The starting design is a 67-residue helical minibinder aimed at a DNA-binding winged helix-turn-helix protein from Burkholderiaceae.

Target sequence: MTVTERPANYGTSMIGLGRFQIDLEMRTLHQSGTLVPVGSRAFDILAVLVSAAGRLVTKDELLDSVWPKTVVEENNIQVHLSALRKILGEDRNLIVTIPGRGYQLRQRPVESRAPAVESRAF

Starting binder sequence: MSLKEELEEMEKKDPKKFRKYFLKIMDGKDRKFMKKLAKLSPEEYNEILDYFNEAEDKIYDEILAEQ

Here is the predicted structure of the unmutated complex.
Amino acid sequence: MTVTERPANYGTSMIGLGRFQIDLEMRTLHQSGTLVPVGSRAFDILAVLVSAAGRLVTKDELLDSVWPKTVVEENNIQVHLSALRKILGEDRNLIVTIPGRGYQLRQRPVESRAPAVESRAF
Amino acid sequence: MSLKEELEEMEKKDPKKFRKYFLKIMDGKDRKFMKKLAKLSPEEYNEILDYFNEAEDKIYDEILAEQ
């Protein structure tokens, strides 16, 4: 048995999207190992899209997931989506609005054991 | 003329009317446009998606600024 230095669940649930890494457990966004500030609702939208793994997420599904017991107007999605796209910068086109249908990621998110987790002893 | 060029001409000719049309399309309430989308090649479809996604950011920034 090659060494099991720590339990397999020590929190390397980073998911790669473009030049960013997403920690769904800690609810954080990272770029090159640096924490990137993101609003809670914008993060929730991103998390839903990442969890859908590139499948289309309808507007109603997104509303139910991000605002589950709140009556909100559709403009709330677009406001947070715009903020999220500004944060993503050159990767903004990875989040795609499909007219009349919903939203999706242009590429599948990639689960990463992320070197950003510097857990190994030297 | 490509569908993208048609949309660009509509936006240029009457931006207020285009905004209303754009919002109708985004709500899925324009069956004619949705049928046009279904007939596009993959390359044309991606071109229209890119156009709409850029327009979405601009139009909703304008809407927010009016409030």

The binder lays its fourth helix across a target helix carrying Q78 and R85 and a neighboring strand, V96 to I98. Its second and third helices meet the loop that follows, at the target's P99 and G100. All structures here are predictions, and each effect on binding is read from a computed interface score rather than measured. Every substitution is made in the binder and compared with the running best.

## Round 1: N53Y

The binder's N53, in helix 4, packs on the target's V96 and T97 and hydrogen bonds to R85 and the T97 backbone. What does N53Y do?

It is inferior by the score. Tyrosine rests against the target's R92 and N93 and makes neither hydrogen bond. Its rigid ring probably cannot fit where the small amide sat.

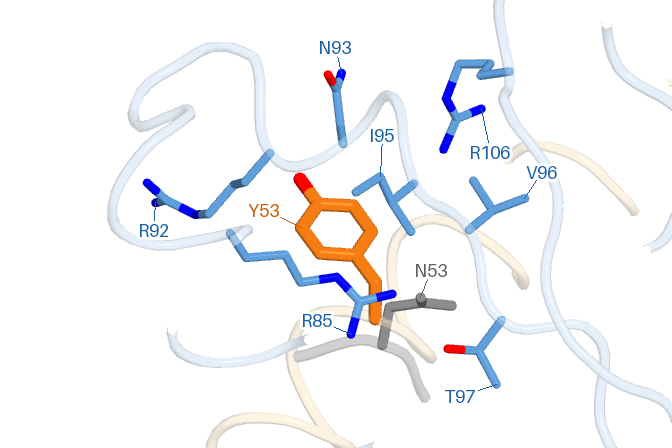
N53Y near the target's R85, R92, N93 and T97, with the old side chain gray, the new one orange and target residues blue. Throughout, dashed lines are the polar contacts of just the one model drawn; the description keeps to bonds found in a majority of the models.

## Round 2: L37S

In helix 3, the binder's L37 only grazes the target's P99. How does L37S fare?

The score is about level. Serine has no lasting contact with the target, and the binder's Y60 leaves N75. The leucine apparently contributes little in this design.

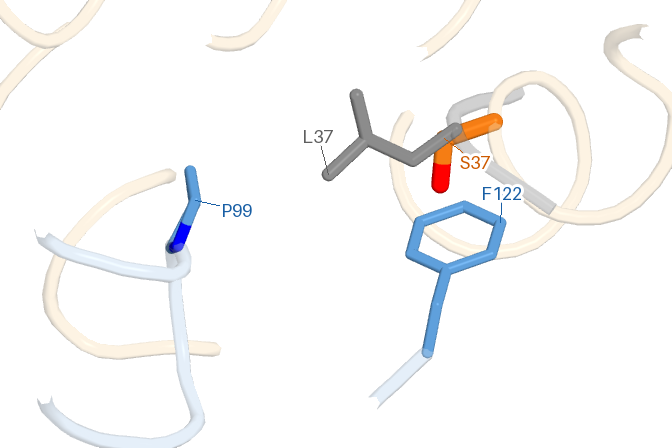
L37S with the target's P99 and F122.

## Round 3: D50A

What happens when D50A removes the helix 4 carboxylate that pairs with the target's R106?

The score hardly moves. Alanine makes no steady contact, while the binder's M34 picks up G100. The salt bridge may be worth little, as is common for charges exposed to water.

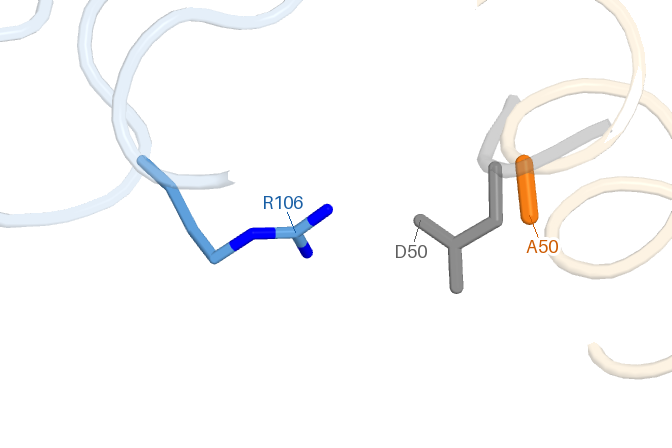
D50A with the target's R106.

## Round 4: G28T

The binder's G28 lies in a loop and brushes the target's G100. What comes of G28T?

By the score, it is inferior. Threonine still only brushes G100, but its neighbors rearrange: the backbone hydrogen bond to G100 passes from the binder's M26 to I25. A branched side chain may distort the loop.

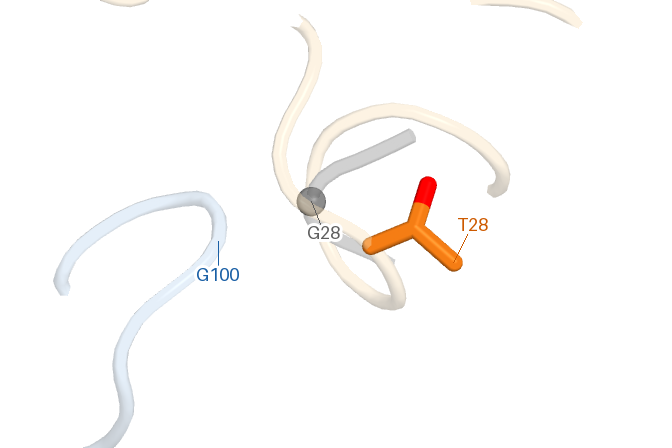
G28T with the target's G100.

## Round 5: G28S

What about G28S, a smaller addition at the same glancing contact with G100?

This too is inferior by the score. Serine packs on the target's G100 and hydrogen bonds to its backbone, yet the M26 bond to G100 disappears again. The loop may need glycine's backbone freedom to hold that arrangement.

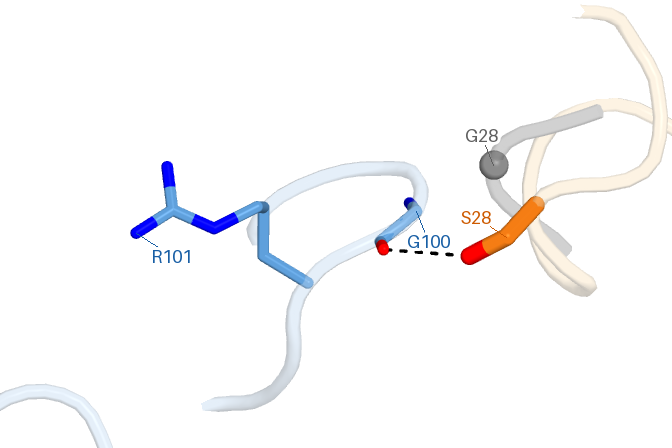
G28S with the target's G100 and R101.

## Round 6: F52I

The binder's F52 packs on the target's P99 from helix 4. How does F52I compare?

It is superior by the score and becomes the running best. Isoleucine packs on the same proline, so the contacts do not explain the gain. A smaller hydrophobic group may simply sit more comfortably there.

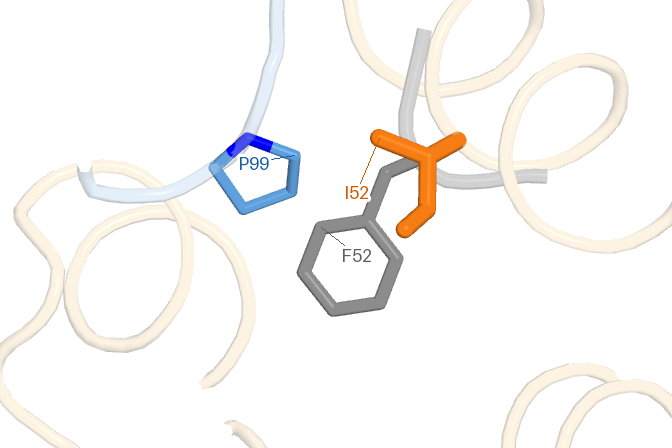
F52I with the target's P99.

## Round 7: Y60E

Farther along helix 4, Y60 rests on the target's Q78. What follows from Y60E?

The score rates it inferior to the running best. Glutamate only skims the target's Q78, S82 and R85, forming no salt bridge. Losing the ring's broad packing surface is the likely cost.

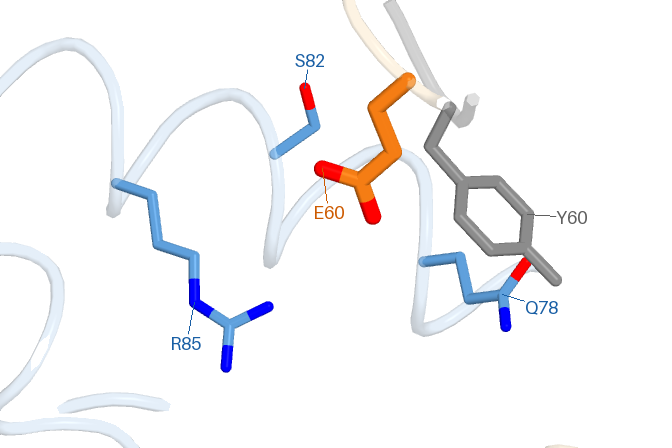
Y60E with the target's Q78, S82 and R85.

## Round 8: N53H

N53 still holds the target's R85, V96 and T97. How does N53H perform?

It is far inferior by the score. Histidine hydrogen bonds to the target's R85 and N93 but loses V96 and T97. As with tyrosine, a ring seems a poor fit against the strand, even when it finds polar partners elsewhere.

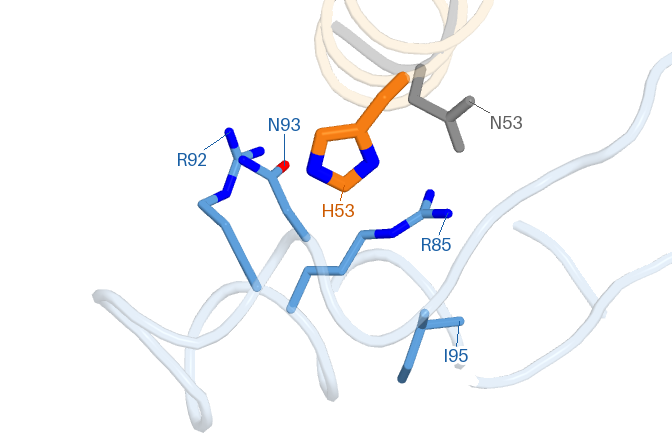
N53H with the target's R85, R92, N93 and I95, the old binder laid onto the new pose.

## Round 9: M34W

From helix 3, the binder's M34 leans on the target's P99. What is the effect of M34W?

The result is inferior by the score. Tryptophan lies against R101 instead, and the binder's L37, which packs on P99 in the running best, loses it too. The bulky ring probably crowds this corner.

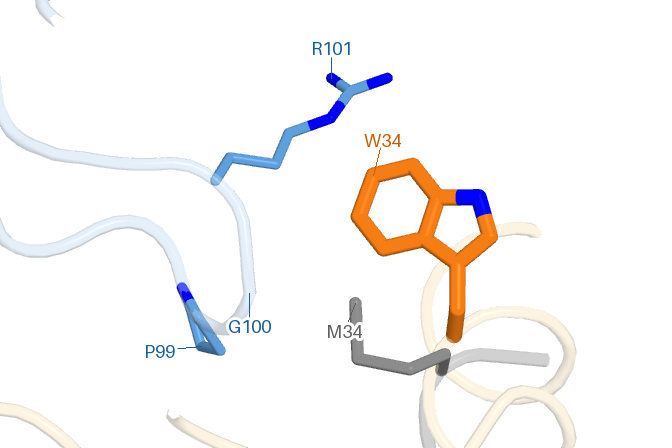
M34W with the target's P99, G100 and R101.

## Round 10: L49M

L49, in helix 4, now packs on the target's I98. Does L49M change anything?

By the score, very little. Methionine keeps I98 and also reaches P99. This hydrophobic patch appears to accept either of two similarly sized nonpolar side chains.

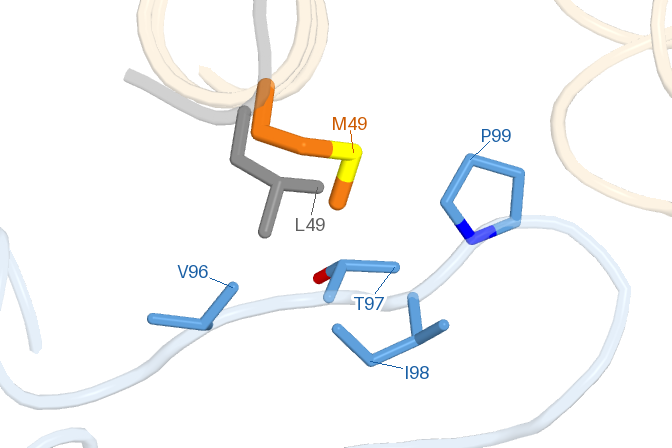
L49M with the target's V96 to P99.

## Round 11: E56D

The binder's E56, also in helix 4, forms a salt bridge with the target's R85 and both packs on and hydrogen bonds to T97. What does shortening it with E56D do?

The shorter version is inferior by the score. Aspartate keeps the salt bridge but loses T97, suggesting that reach matters here and the charge pair alone is not enough.

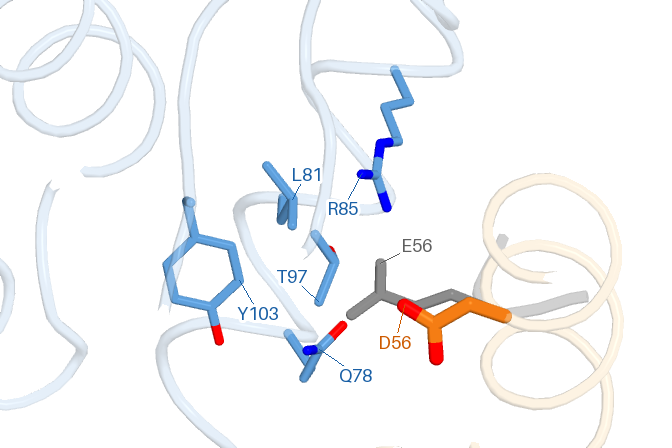
E56D with the target's Q78, R85, T97 and Y103.

## Round 12: N53R

How does N53R fare in place of the amide that contacts the target's R85, V96 and T97?

The score is essentially unchanged. Arginine packs on R85 and N93, close to the like charge of R92. It gives up the strand, as both rings did, but the binder's I52 gains T97 and E56 gains a hydrogen bond to Y103. A flexible chain may permit compensation that rings do not.

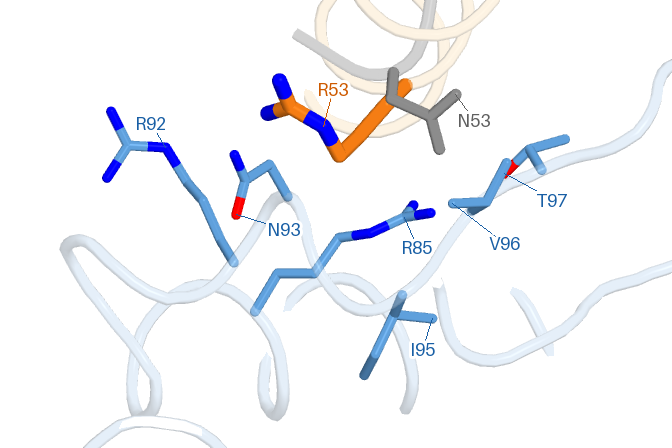
N53R with the target's R85, R92, N93 and T97.

## Round 13: L49R

What happens when L49R puts a charge where leucine packs on the target's I98?

The design is far inferior by the score. Arginine leaves I98 for V96 and sits near the target's positive R106. Lost hydrophobic packing and charge repulsion probably both contribute, and methionine suffered neither.

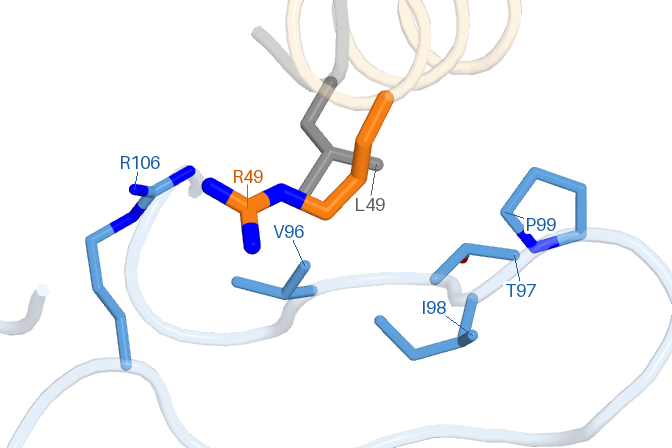
L49R with the target's V96, I98 and R106.

## Round 14: M26V

In helix 2, M26 packs on the target's T97 and P99 and makes a backbone hydrogen bond with G100. Where does M26V land?

It is about even by the score. Valine loses the packing but keeps the hydrogen bond, which suggests that backbone placement matters more here than the side chain.

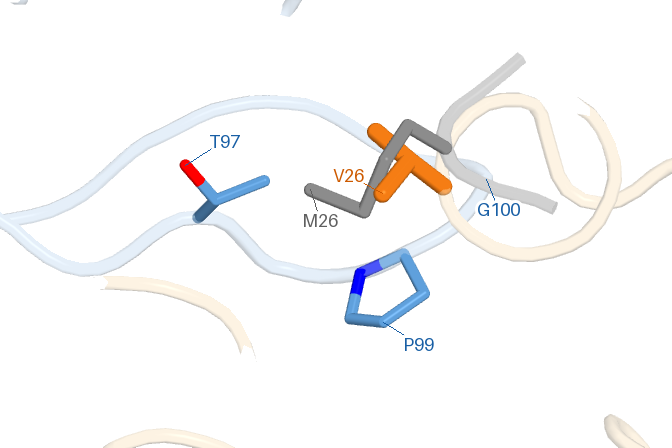
M26V with the target's T97, P99 and G100.

## Round 15: E56K

E56 still pairs with the target's R85 and holds T97. What does reversing its charge with E56K do?

It is far superior by the score and joins F52I in the running best. Lysine forms a salt bridge with the target's E74, and packs on and hydrogen bonds to both Q78 and T97. Along the helix, the binder's N46 and L49 gain R106 and D50 gains N93, while N53 loses its hydrogen bond to R85. Unlike aspartate, lysine is long enough to link the target's helix and strand, which probably helps seat all of helix 4.

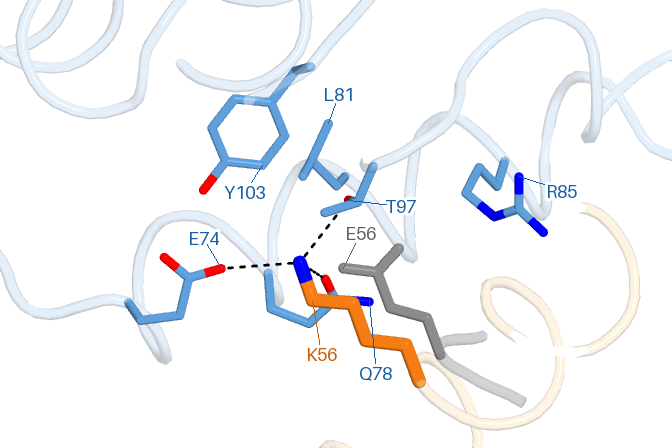
E56K with the target's E74, Q78, R85 and T97.

## Round 16: M34F

M34 remains against the target's P99. How does M34F, with a smaller ring than tryptophan, turn out?

The score finds it inferior. Phenylalanine keeps P99, but the binder's D50 loses N93, Y60 loses E74, and D27 comes near the like charge of E74. Both aromatics may nudge the binder out of place where flexible methionine adapts.

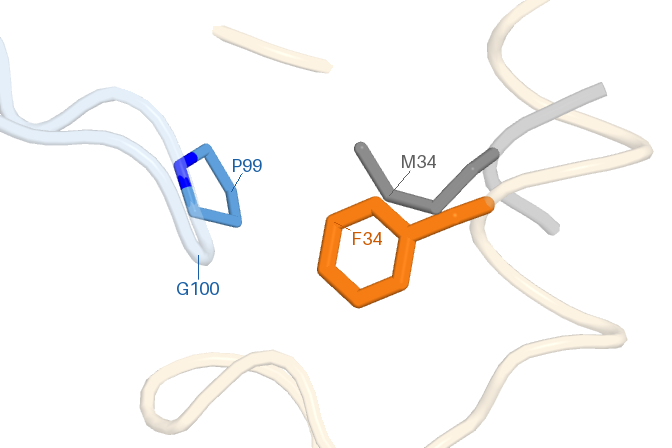
M34F with the target's P99 and G100.

## Round 17: N46E

Early in helix 4, N46 contacts the target's R106 through a backbone hydrogen bond. What does N46E bring?

The score stays much the same. Glutamate keeps that bond and adds a salt bridge with R106, but the binder's K56 loses its salt bridge with E74 and hydrogen bond to T97. The gains and losses may cancel.

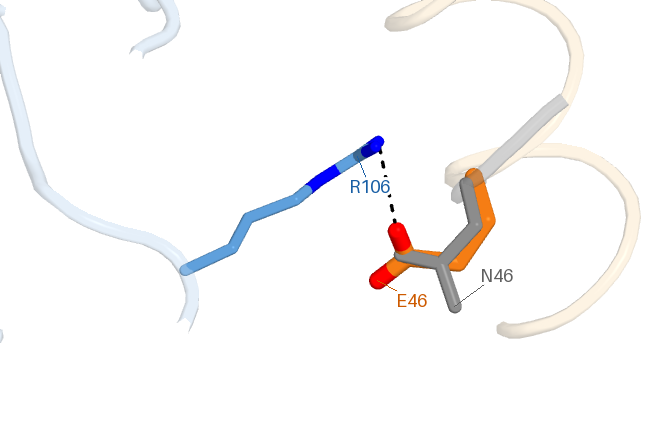
N46E with the target's R106.

## The overall best

The best design carries F52I+E56K. It is far superior to the start by the score, and its interface is predicted with confidence.

Final binder sequence: MSLKEELEEMEKKDPKKFRKYFLKIMDGKDRKFMKKLAKLSPEEYNEILDYINEAKDKIYDEILAEQ

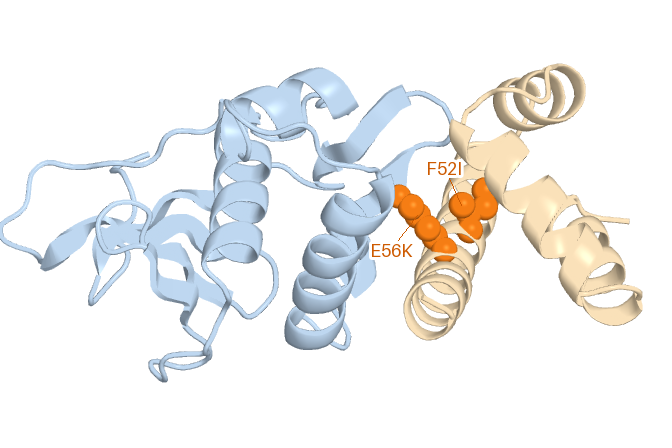
The final complex, with the target pale blue, the binder pale orange and the side chains that differ from the start as orange spheres.

## What this target wants

The predictions favor a helix that spans the target's E74 to R85 surface and its V96 to I98 strand. The largest gain comes from lysine at binder position 56, which reaches E74, Q78 and T97. In the final model, the binder's E54 and D57 supply the negative charges for R85, and tyrosine at 60 covers E74, N75 and Q78.

Around the target's I98 and P99, the models prefer nonpolar side chains without aromatic rings: leucine or methionine at 49, isoleucine at 52 and methionine at 34. They also favor glycine at 28, with position 26 bonded to G100 through its backbone. Asparagine at 53 fits against the strand, though arginine is tolerated. Adding or removing a salt bridge to R106 changes little.

The predictions argue against rings at 34 and 53, arginine at 49, serine or threonine at 28, aspartate at 56 and glutamate at 60.